Minibinder mutations against the DRBM domain of ribonuclease 3

The target is the DRBM domain of ribonuclease 3 from Shewanella putrefaciens.

Target sequence: DAKTLLQEYLQGLKKPLPDYQVINIEGDAHDQTFTVECRIEDLSQSVIGVASSRRKAEQIAAAQVLELLKK

Starting minibinder: SNEERELQSKINNSRRAIVEVKADIVETEAKIAYYEGLVNSGAASDADRDKLRRLKSDLRLFKQPLPKYQRQLAELLAQQ

Computed backbone of the complex, before any changes:
Amino acid sequence: DAKTLLQEYLQGLKKPLPDYQVINIEGDAHDQTFTVECRIEDLSQSVIGVASSRRKAEQIAAAQVLELLKK
Amino acid sequence: SNEERELQSKINNSRRAIVEVKADIVETEAKIAYYEGLVNSGAASDADRDKLRRLKSDLRLFKQPLPKYQRQLAELLAQQ
């Protein structure tokens, strides 16, 4: 999954692991929306993931970080 | 009926959300304890102190909706 790939990539470069933080939780119990921030040393701006669970939001943010690192 | 299926789905999703937020609370509390230990022993860096502040913010976010979620689950169960 994207979180694991990002972690392995950074570890291979001997860089700090990603830092994930929940910055917002909205909605009712049966219909939540999580907004998560992922920060890594190589990027000055954090990357946002939004999804129906914290774990899914983290995966989305990690996938976007990986896409940025391909550039 | 479709109405009964939709109600059960909301109940299931609400139960899952409550279980997950409680797990997030426990996990976050454990991380806070670790970083507070670094602070108390004098080993914490500025980055460690910043992480501790962010974890405390996370904990508040997880705890705040819990009473509302529990009330919403009770209301859904009353409709069965």
């Amino acid at each position: 999954d994207a979180k694991t790939l990002l972690q392995e990539y950074l570890q291979g470069l001997k860089k700090p692991l990603p830092d994930y933080q929940v910055i917002n939780i909205e909605g009712d119990a049966h219909d939540q929306t999580f907004t998560v921030e992922c920060r890594i040393e190589d990027l000055s701006q954090s990357v946002i993931g939004v999804a129906s669970s914290r774990r899914k939001a983290e995966q989305i943010a990690a996938a976007q970080v990986l896409e940025l690192l391909k550039k | 009926s479709n109405e009964e299926r939709e109600l059960q789905s909301k109940i299931n999703n609400s139960r899952r959300a409550i279980v997950e937020v409680k797990a997030d609370i426990v996990e976050t509390e454990a991380k806070i304890a670790y970083y507070e230990g670094l602070v108390n022993s004098g080993a914490a860096s500025d980055a460690d102190r910043d992480k501790l502040r962010r974890l405390k913010s996370d904990l508040r976010l997880f705890k705040q909706p819990l009473p509302k979620y529990q009330r919403q689950l009770a209301e859904l169960l009353a409709q069965q």

All structures and mutation effects here are inferred from computational predictions, and none is measured.

Candidate 1 is p.Tyr69Leu + p.Gln72Phe, in the binder's second helix, and its predicted binding ends up far worse than that of the start. Binder Tyr69 originally lies against target Asp28, Ala29 and Gln32 and hydrogen-bonds to Gln32, while binder Gln72 bonds to target Asp28 and the Ala29 backbone. Neither new side chain can form those bonds, a plausible cause, but the variant has no reliable placement and the two effects cannot be separated. The start remains the working design.

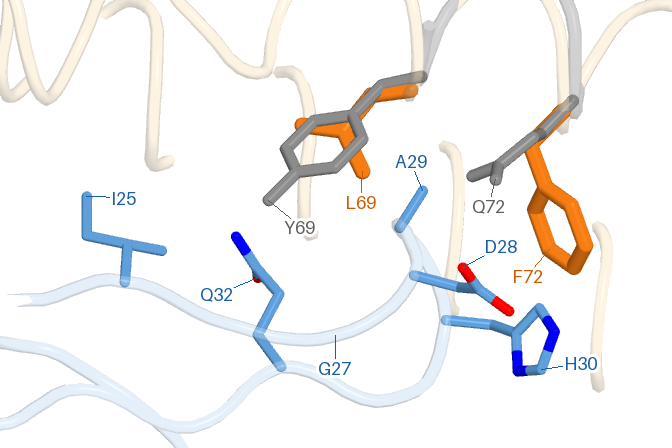
p.Tyr69Leu + p.Gln72Phe overlaid on the earlier pose near target Asp28, Ala29 and Gln32, with old side chains gray, new ones orange and target residues blue. These views use one predicted model apiece and draw its polar contacts as dashes; the description keeps to bonds found in a majority of the models.

Candidate 2, the p.Gln72Asp variant, is predicted to bind much less tightly than the working design and is dropped. Its position on the target is uncertain. Aspartate is shorter than glutamine and lacks its hydrogen-bond donor, so it probably gives up the old bonds while bringing negative charge toward target Asp28.

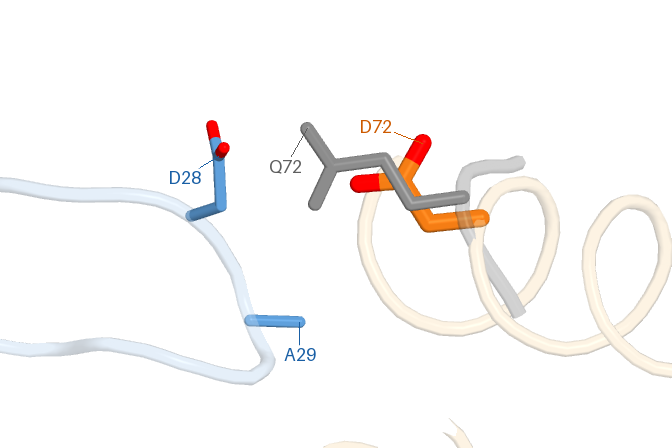
p.Gln72Asp with target Asp28 and Ala29.

Given p.Pro65Val, in the second helix, candidate 3 is expected to surpass the working design in binding. Neither residue touches the target steadily, and binder Tyr69 loses its packing against target Asp28, so contacts do not explain the gain. Proline tends to disrupt helices, and replacing it may steady this one. The mutation is carried forward.

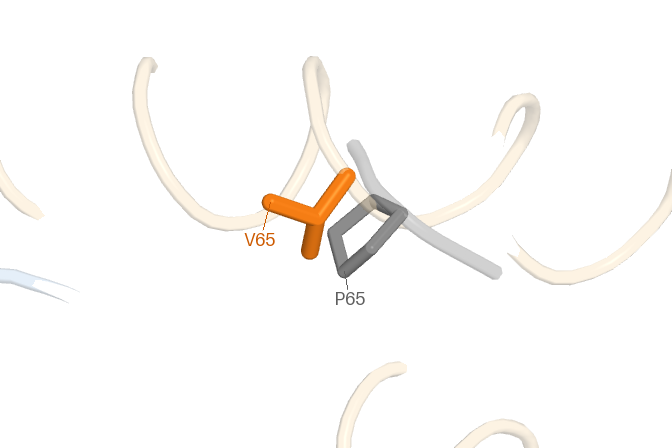
p.Pro65Val, with no target residue near enough to draw.

As for p.Lys10Glu, in the first helix, candidate 4 ends up with far worse predicted binding and is set aside. Both side chains rest against target His30, so no lost contact accounts for this. The lysine's positive charge may matter near this target loop, which includes Asp28.

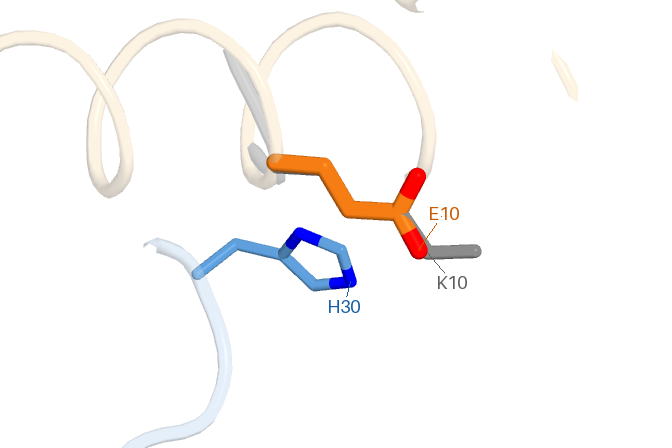
p.Lys10Glu beside target His30.

Candidate 5, the p.Ala17Val variant, binds much less tightly in the prediction and is not kept. The first-helix alanine sits against target Ala29, whereas valine meets target Gln32. Binder Tyr69 loses its hold on that glutamine and returns to target Asp28, binder Asp58 loses a hydrogen bond to target Gln21, and binder Val65 reaches target Ile25. A branched side chain seems to crowd this spot and disturb its neighbors.

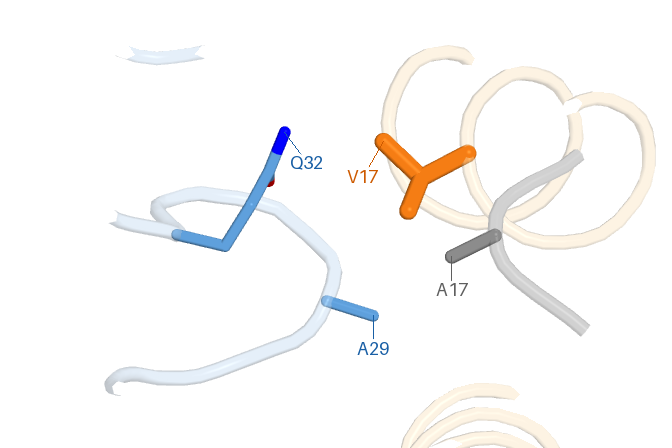
p.Ala17Val with target Ala29 and Gln32.

Given p.Tyr69Glu, candidate 6 is expected to fall far short of the working design in binding, and the tyrosine stays. No dependable bound arrangement emerges. Glutamate probably cannot replace the aromatic side chain that covers target Ala29 and Gln32 and hydrogen-bonds to the latter.

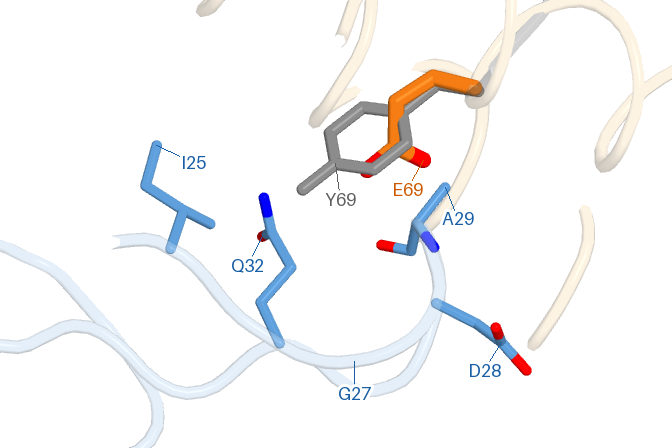
p.Tyr69Glu overlaid on the earlier pose near target Asp28, Ala29 and Gln32.

With p.Lys10Ala, candidate 7 ends up far worse in modelled binding and is discarded. The complex cannot be placed with confidence. Alanine removes both the charge and the long chain that reaches target His30. Since glutamate keeps that contact and still fares badly, reach alone appears insufficient.

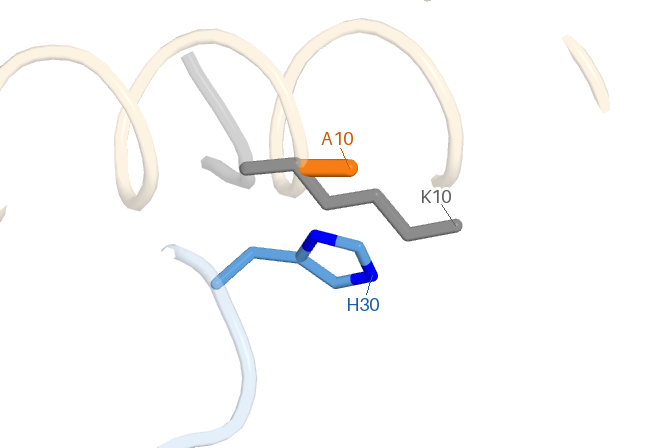
p.Lys10Ala beside target His30.

Candidate 8, the p.Ser14Thr + p.Leu61Lys variant, is predicted to bind more tightly than the working design. In the binder's first helix, Ser14 only grazes target Ala29 and His30, while threonine, with its extra methyl group, settles against Ala29. In the second, Leu61 lies on target Asn24 and Ile25, while lysine lies along Val22 and Ile23. Binder Asp58 trades its bond to target Gln21 for packing and a backbone hydrogen bond at Val22, and binder Val65 meets target Ile25. A closer fit along this strand may contribute, though neither mutation can be credited alone. Both are carried forward.

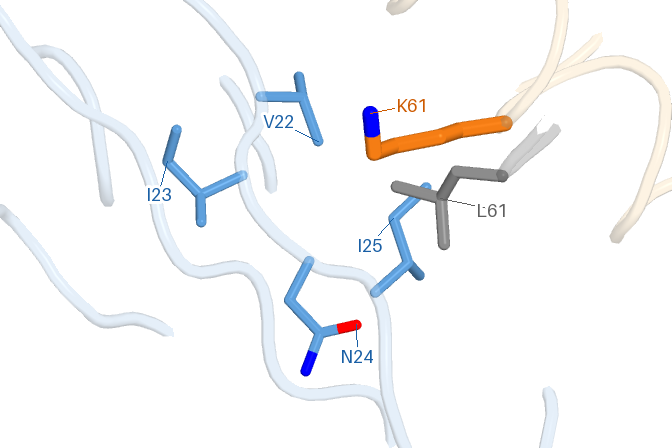
p.Leu61Lys with target Val22, Ile23, Asn24 and Ile25.

Given p.Ser57Met + p.Lys61Tyr, both in the second helix, candidate 9 is expected to bind far more weakly than the working design. Binder Ser57 brushes target Gln21, and methionine finds no steady partner. The tyrosine leaves target Val22 and Ile23 to pack and hydrogen-bond at Asn24 and Ile25. Meanwhile binder Asp58 loses target Val22 and binder Val65 loses target Ile25, which may outweigh the new bonds. The blame cannot be divided, and neither mutation is kept.

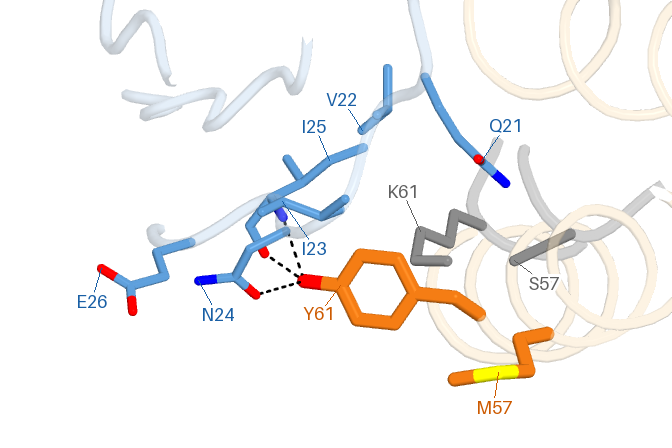
p.Ser57Met + p.Lys61Tyr along target Gln21 through Glu26.

As for p.Val21Ile, in the first helix, candidate 10 ends up with better predicted binding. Valine makes no lasting target contact, but isoleucine, one carbon larger, reaches target Phe34. Covering that aromatic ring with a nonpolar group is the likely benefit, and the mutation joins the working design.

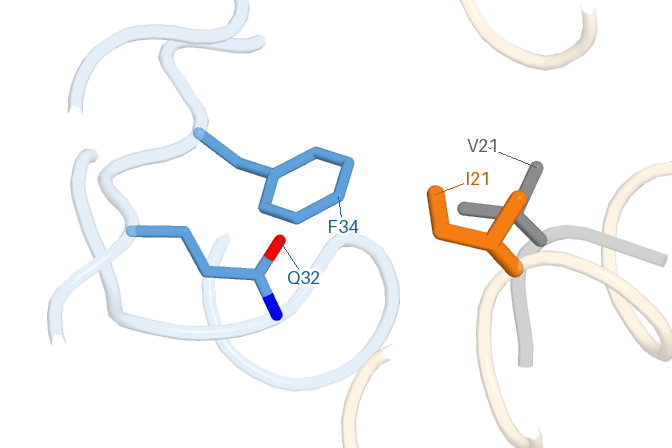
p.Val21Ile with target Gln32 and Phe34.

Candidate 11, the p.Glu20Asn variant, is computed to bind much less tightly and is dropped. The first-helix glutamate only skims target Gln32 and Ser53, and the variant has no trustworthy placement, so contacts leave the size of the loss unexplained.

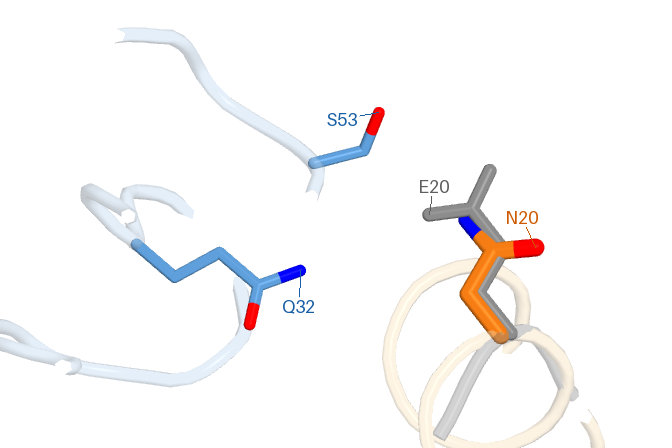
p.Glu20Asn overlaid on the earlier pose near target Gln32 and Ser53.

Given p.Leu66His, candidate 12 is expected to roughly equal the working design in binding. Neither residue at this second-helix position engages the target steadily, which may explain the tolerance, although binder Ile21 slips off target Phe34. The leucine stays.

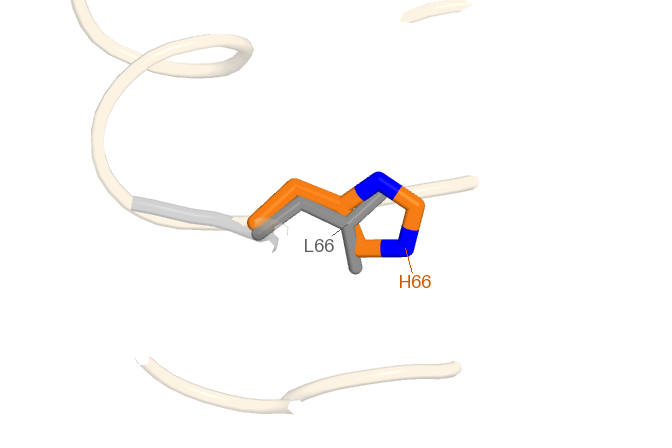
p.Leu66His, with no target residue near enough to draw.

With p.Asn12Asp, candidate 13 is predicted to bind about as well as before. This first-helix position has no stable target contact in either form, so the added charge presumably has little to act on. The working design is unchanged.

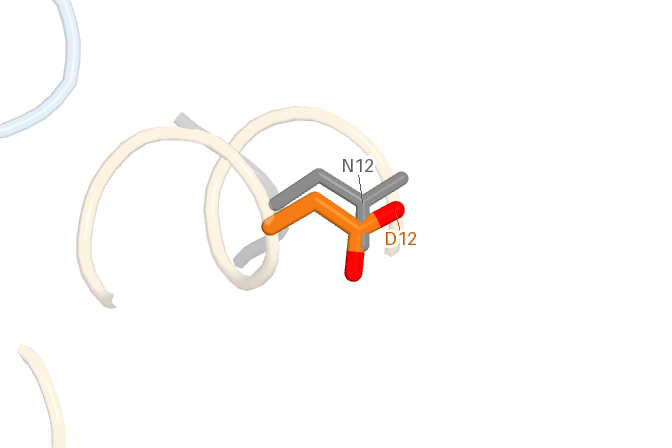
p.Asn12Asp, with no target residue within drawing range.

Candidate 14, the p.Ala17Ser variant, is modelled to bind about as tightly as the working design. Serine preserves the packing against target Ala29 and adds hydrogen bonds to its backbone and to target Gln32. It seems small enough to fit where valine does not, but its bonds may only repay the cost of taking a hydroxyl out of water. Alanine is retained.

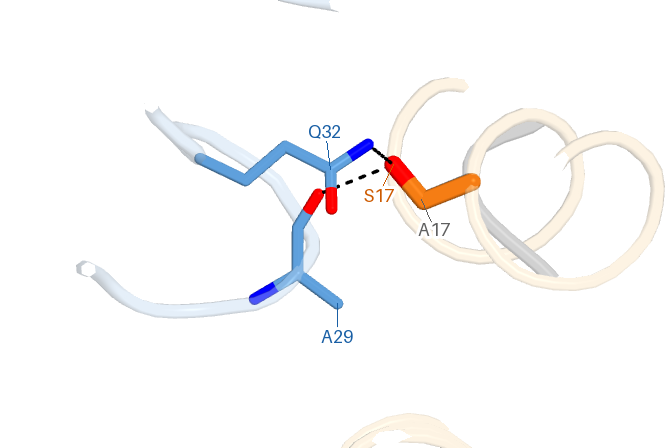
p.Ala17Ser with target Ala29 and Gln32.

Given p.Arg54Asp, in the binder's second helix, candidate 15 is expected to fall far below the working design in binding and is rejected. The arginine forms a salt bridge with target Asp19 and leans on target Gln21, despite the nearby positive charge of target Arg39. Aspartate still touches Gln21 but faces Asp19 with a like charge, probably turning attraction into repulsion.

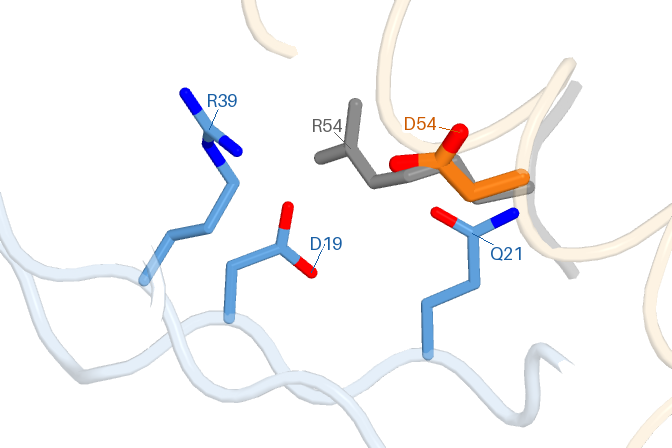
Binder p.Arg54Asp with target Asp19, Gln21 and Arg39.

As for p.Glu27Lys, in the first helix, candidate 16 ends up with far worse predicted binding. The glutamate forms salt bridges with Arg54 and Arg55 on a target helix. Lysine puts positive charge beside them, and binder Ile21 also loses target Phe34. Charge reversal is the likeliest cause, and the glutamate stays.

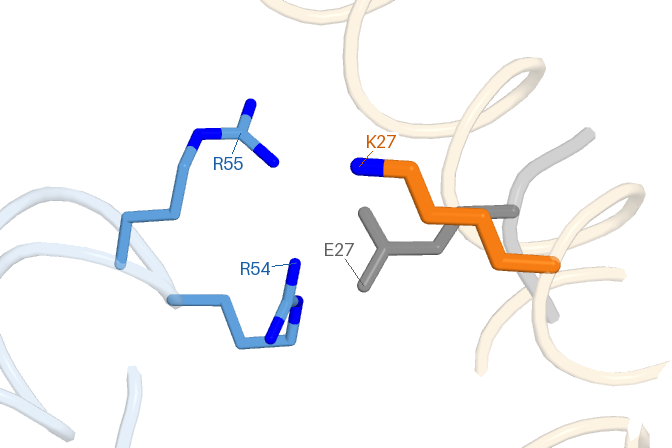
p.Glu27Lys with target Arg54 and Arg55.

Candidate 17, the p.Lys61Val + p.Gln72Glu variant, is predicted to bind much less tightly and is not kept. Valine touches target Ile25 in place of Val22 and Ile23. Glutamate keeps the bond to the target Ala29 backbone and still lies against target Asp28, but now as a like charge with no hydrogen bond. Binder Ile21 also loses target Phe34, while target Arg54 loses its packing with binder Asp24 and its salt bridge with binder Glu27. Repulsion at Asp28 would agree with candidate 2, although the valine may contribute.

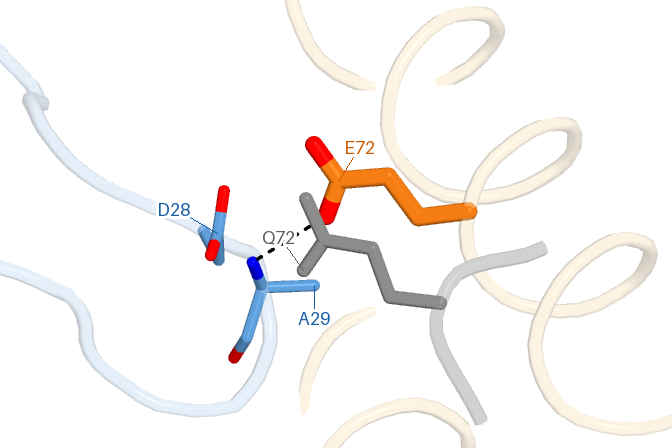
p.Gln72Glu with target Asp28 and Ala29.

Given p.Arg54Lys in the binder, candidate 18 is expected to fall far short of the working design in binding, so the arginine remains. The variant keeps the positive charge yet finds no reliable placement. The pairing with target Asp19 and packing against target Gln21 may depend on arginine's longer reach and flat guanidinium group.

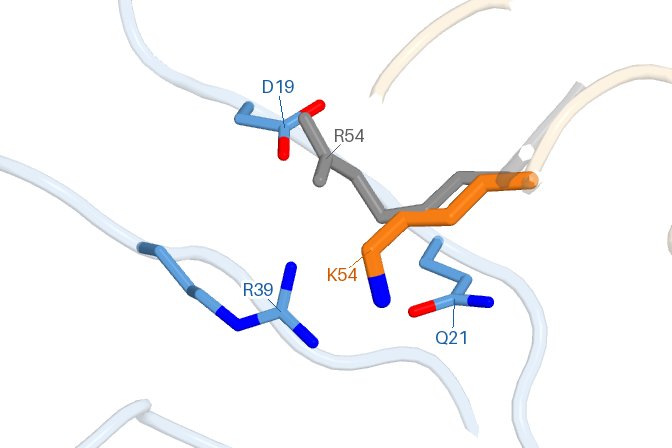
Binder p.Arg54Lys overlaid on the earlier pose near target Asp19, Gln21 and Arg39.

With p.Glu20Thr, candidate 19 ends up far worse in computed binding and is discarded. The binder shifts on the target, with threonine grazing target Val50 where glutamate skims Gln32 and Ser53. Binder Asp24 loses its packing against target Arg54, and binder Tyr69 loses target Gln32. Together with the asparagine result, this suggests that glutamate's length or charge helps orient the binder, though no firm contact shows how.

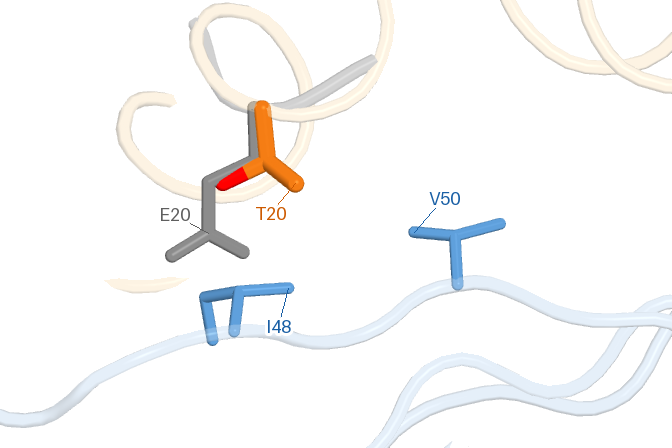
p.Glu20Thr near target Ile48 and Val50, with the old binder overlaid on the new pose.

The best design overall is candidate 10, carrying p.Ser14Thr + p.Val21Ile + p.Leu61Lys + p.Pro65Val. It is predicted to bind far better than the start, with a confidently modelled interface.

Final sequence: SNEERELQSKINNTRRAIVEIKADIVETEAKIAYYEGLVNSGAASDADRDKLRRLKSDLRKFKQVLPKYQRQLAELLAQQ

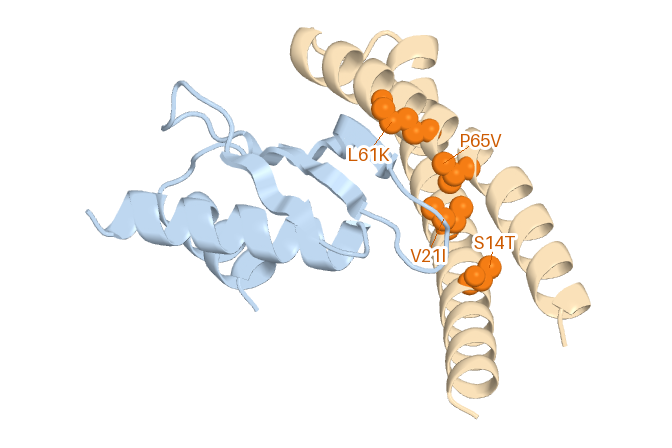
The final complex, with the target pale blue, the binder pale orange and side chains that differ from the start as orange spheres.

At the target loop from Gly27 to Gln32, the predictions favor a close fit with specific hydrogen bonds. Binder Lys10 and Asn13 lie against target His30, binder Thr14 against target Ala29, and binder Lys68 bonds to the target Gly27 backbone. The binder does best with a small alanine or serine at 17, tyrosine at 69 and neutral glutamine at 72. Acidic residues at 10, 69 or 72, alanine at 10 and valine at 17 are disfavored.

Along the target's strands, the predictions favor nonpolar packing, with binder Ile21 on target Phe34 and binder Phe62 and Val65 around target Ile25. Valine is preferred to proline at 65. Binder Asp58 and Lys61 both meet target Val22, although the lysine's benefit is seen only together with Thr14.

The predictions also favor complementary charges: binder Lys51 and Arg54 against target Asp19, and binder Asp24 and Glu27 against the basic patch of target Arg54 and Arg55. They argue against reversing the charge at binder position 27 or 54, using even lysine at 54, or replacing binder Glu20 merely because its contacts look slight.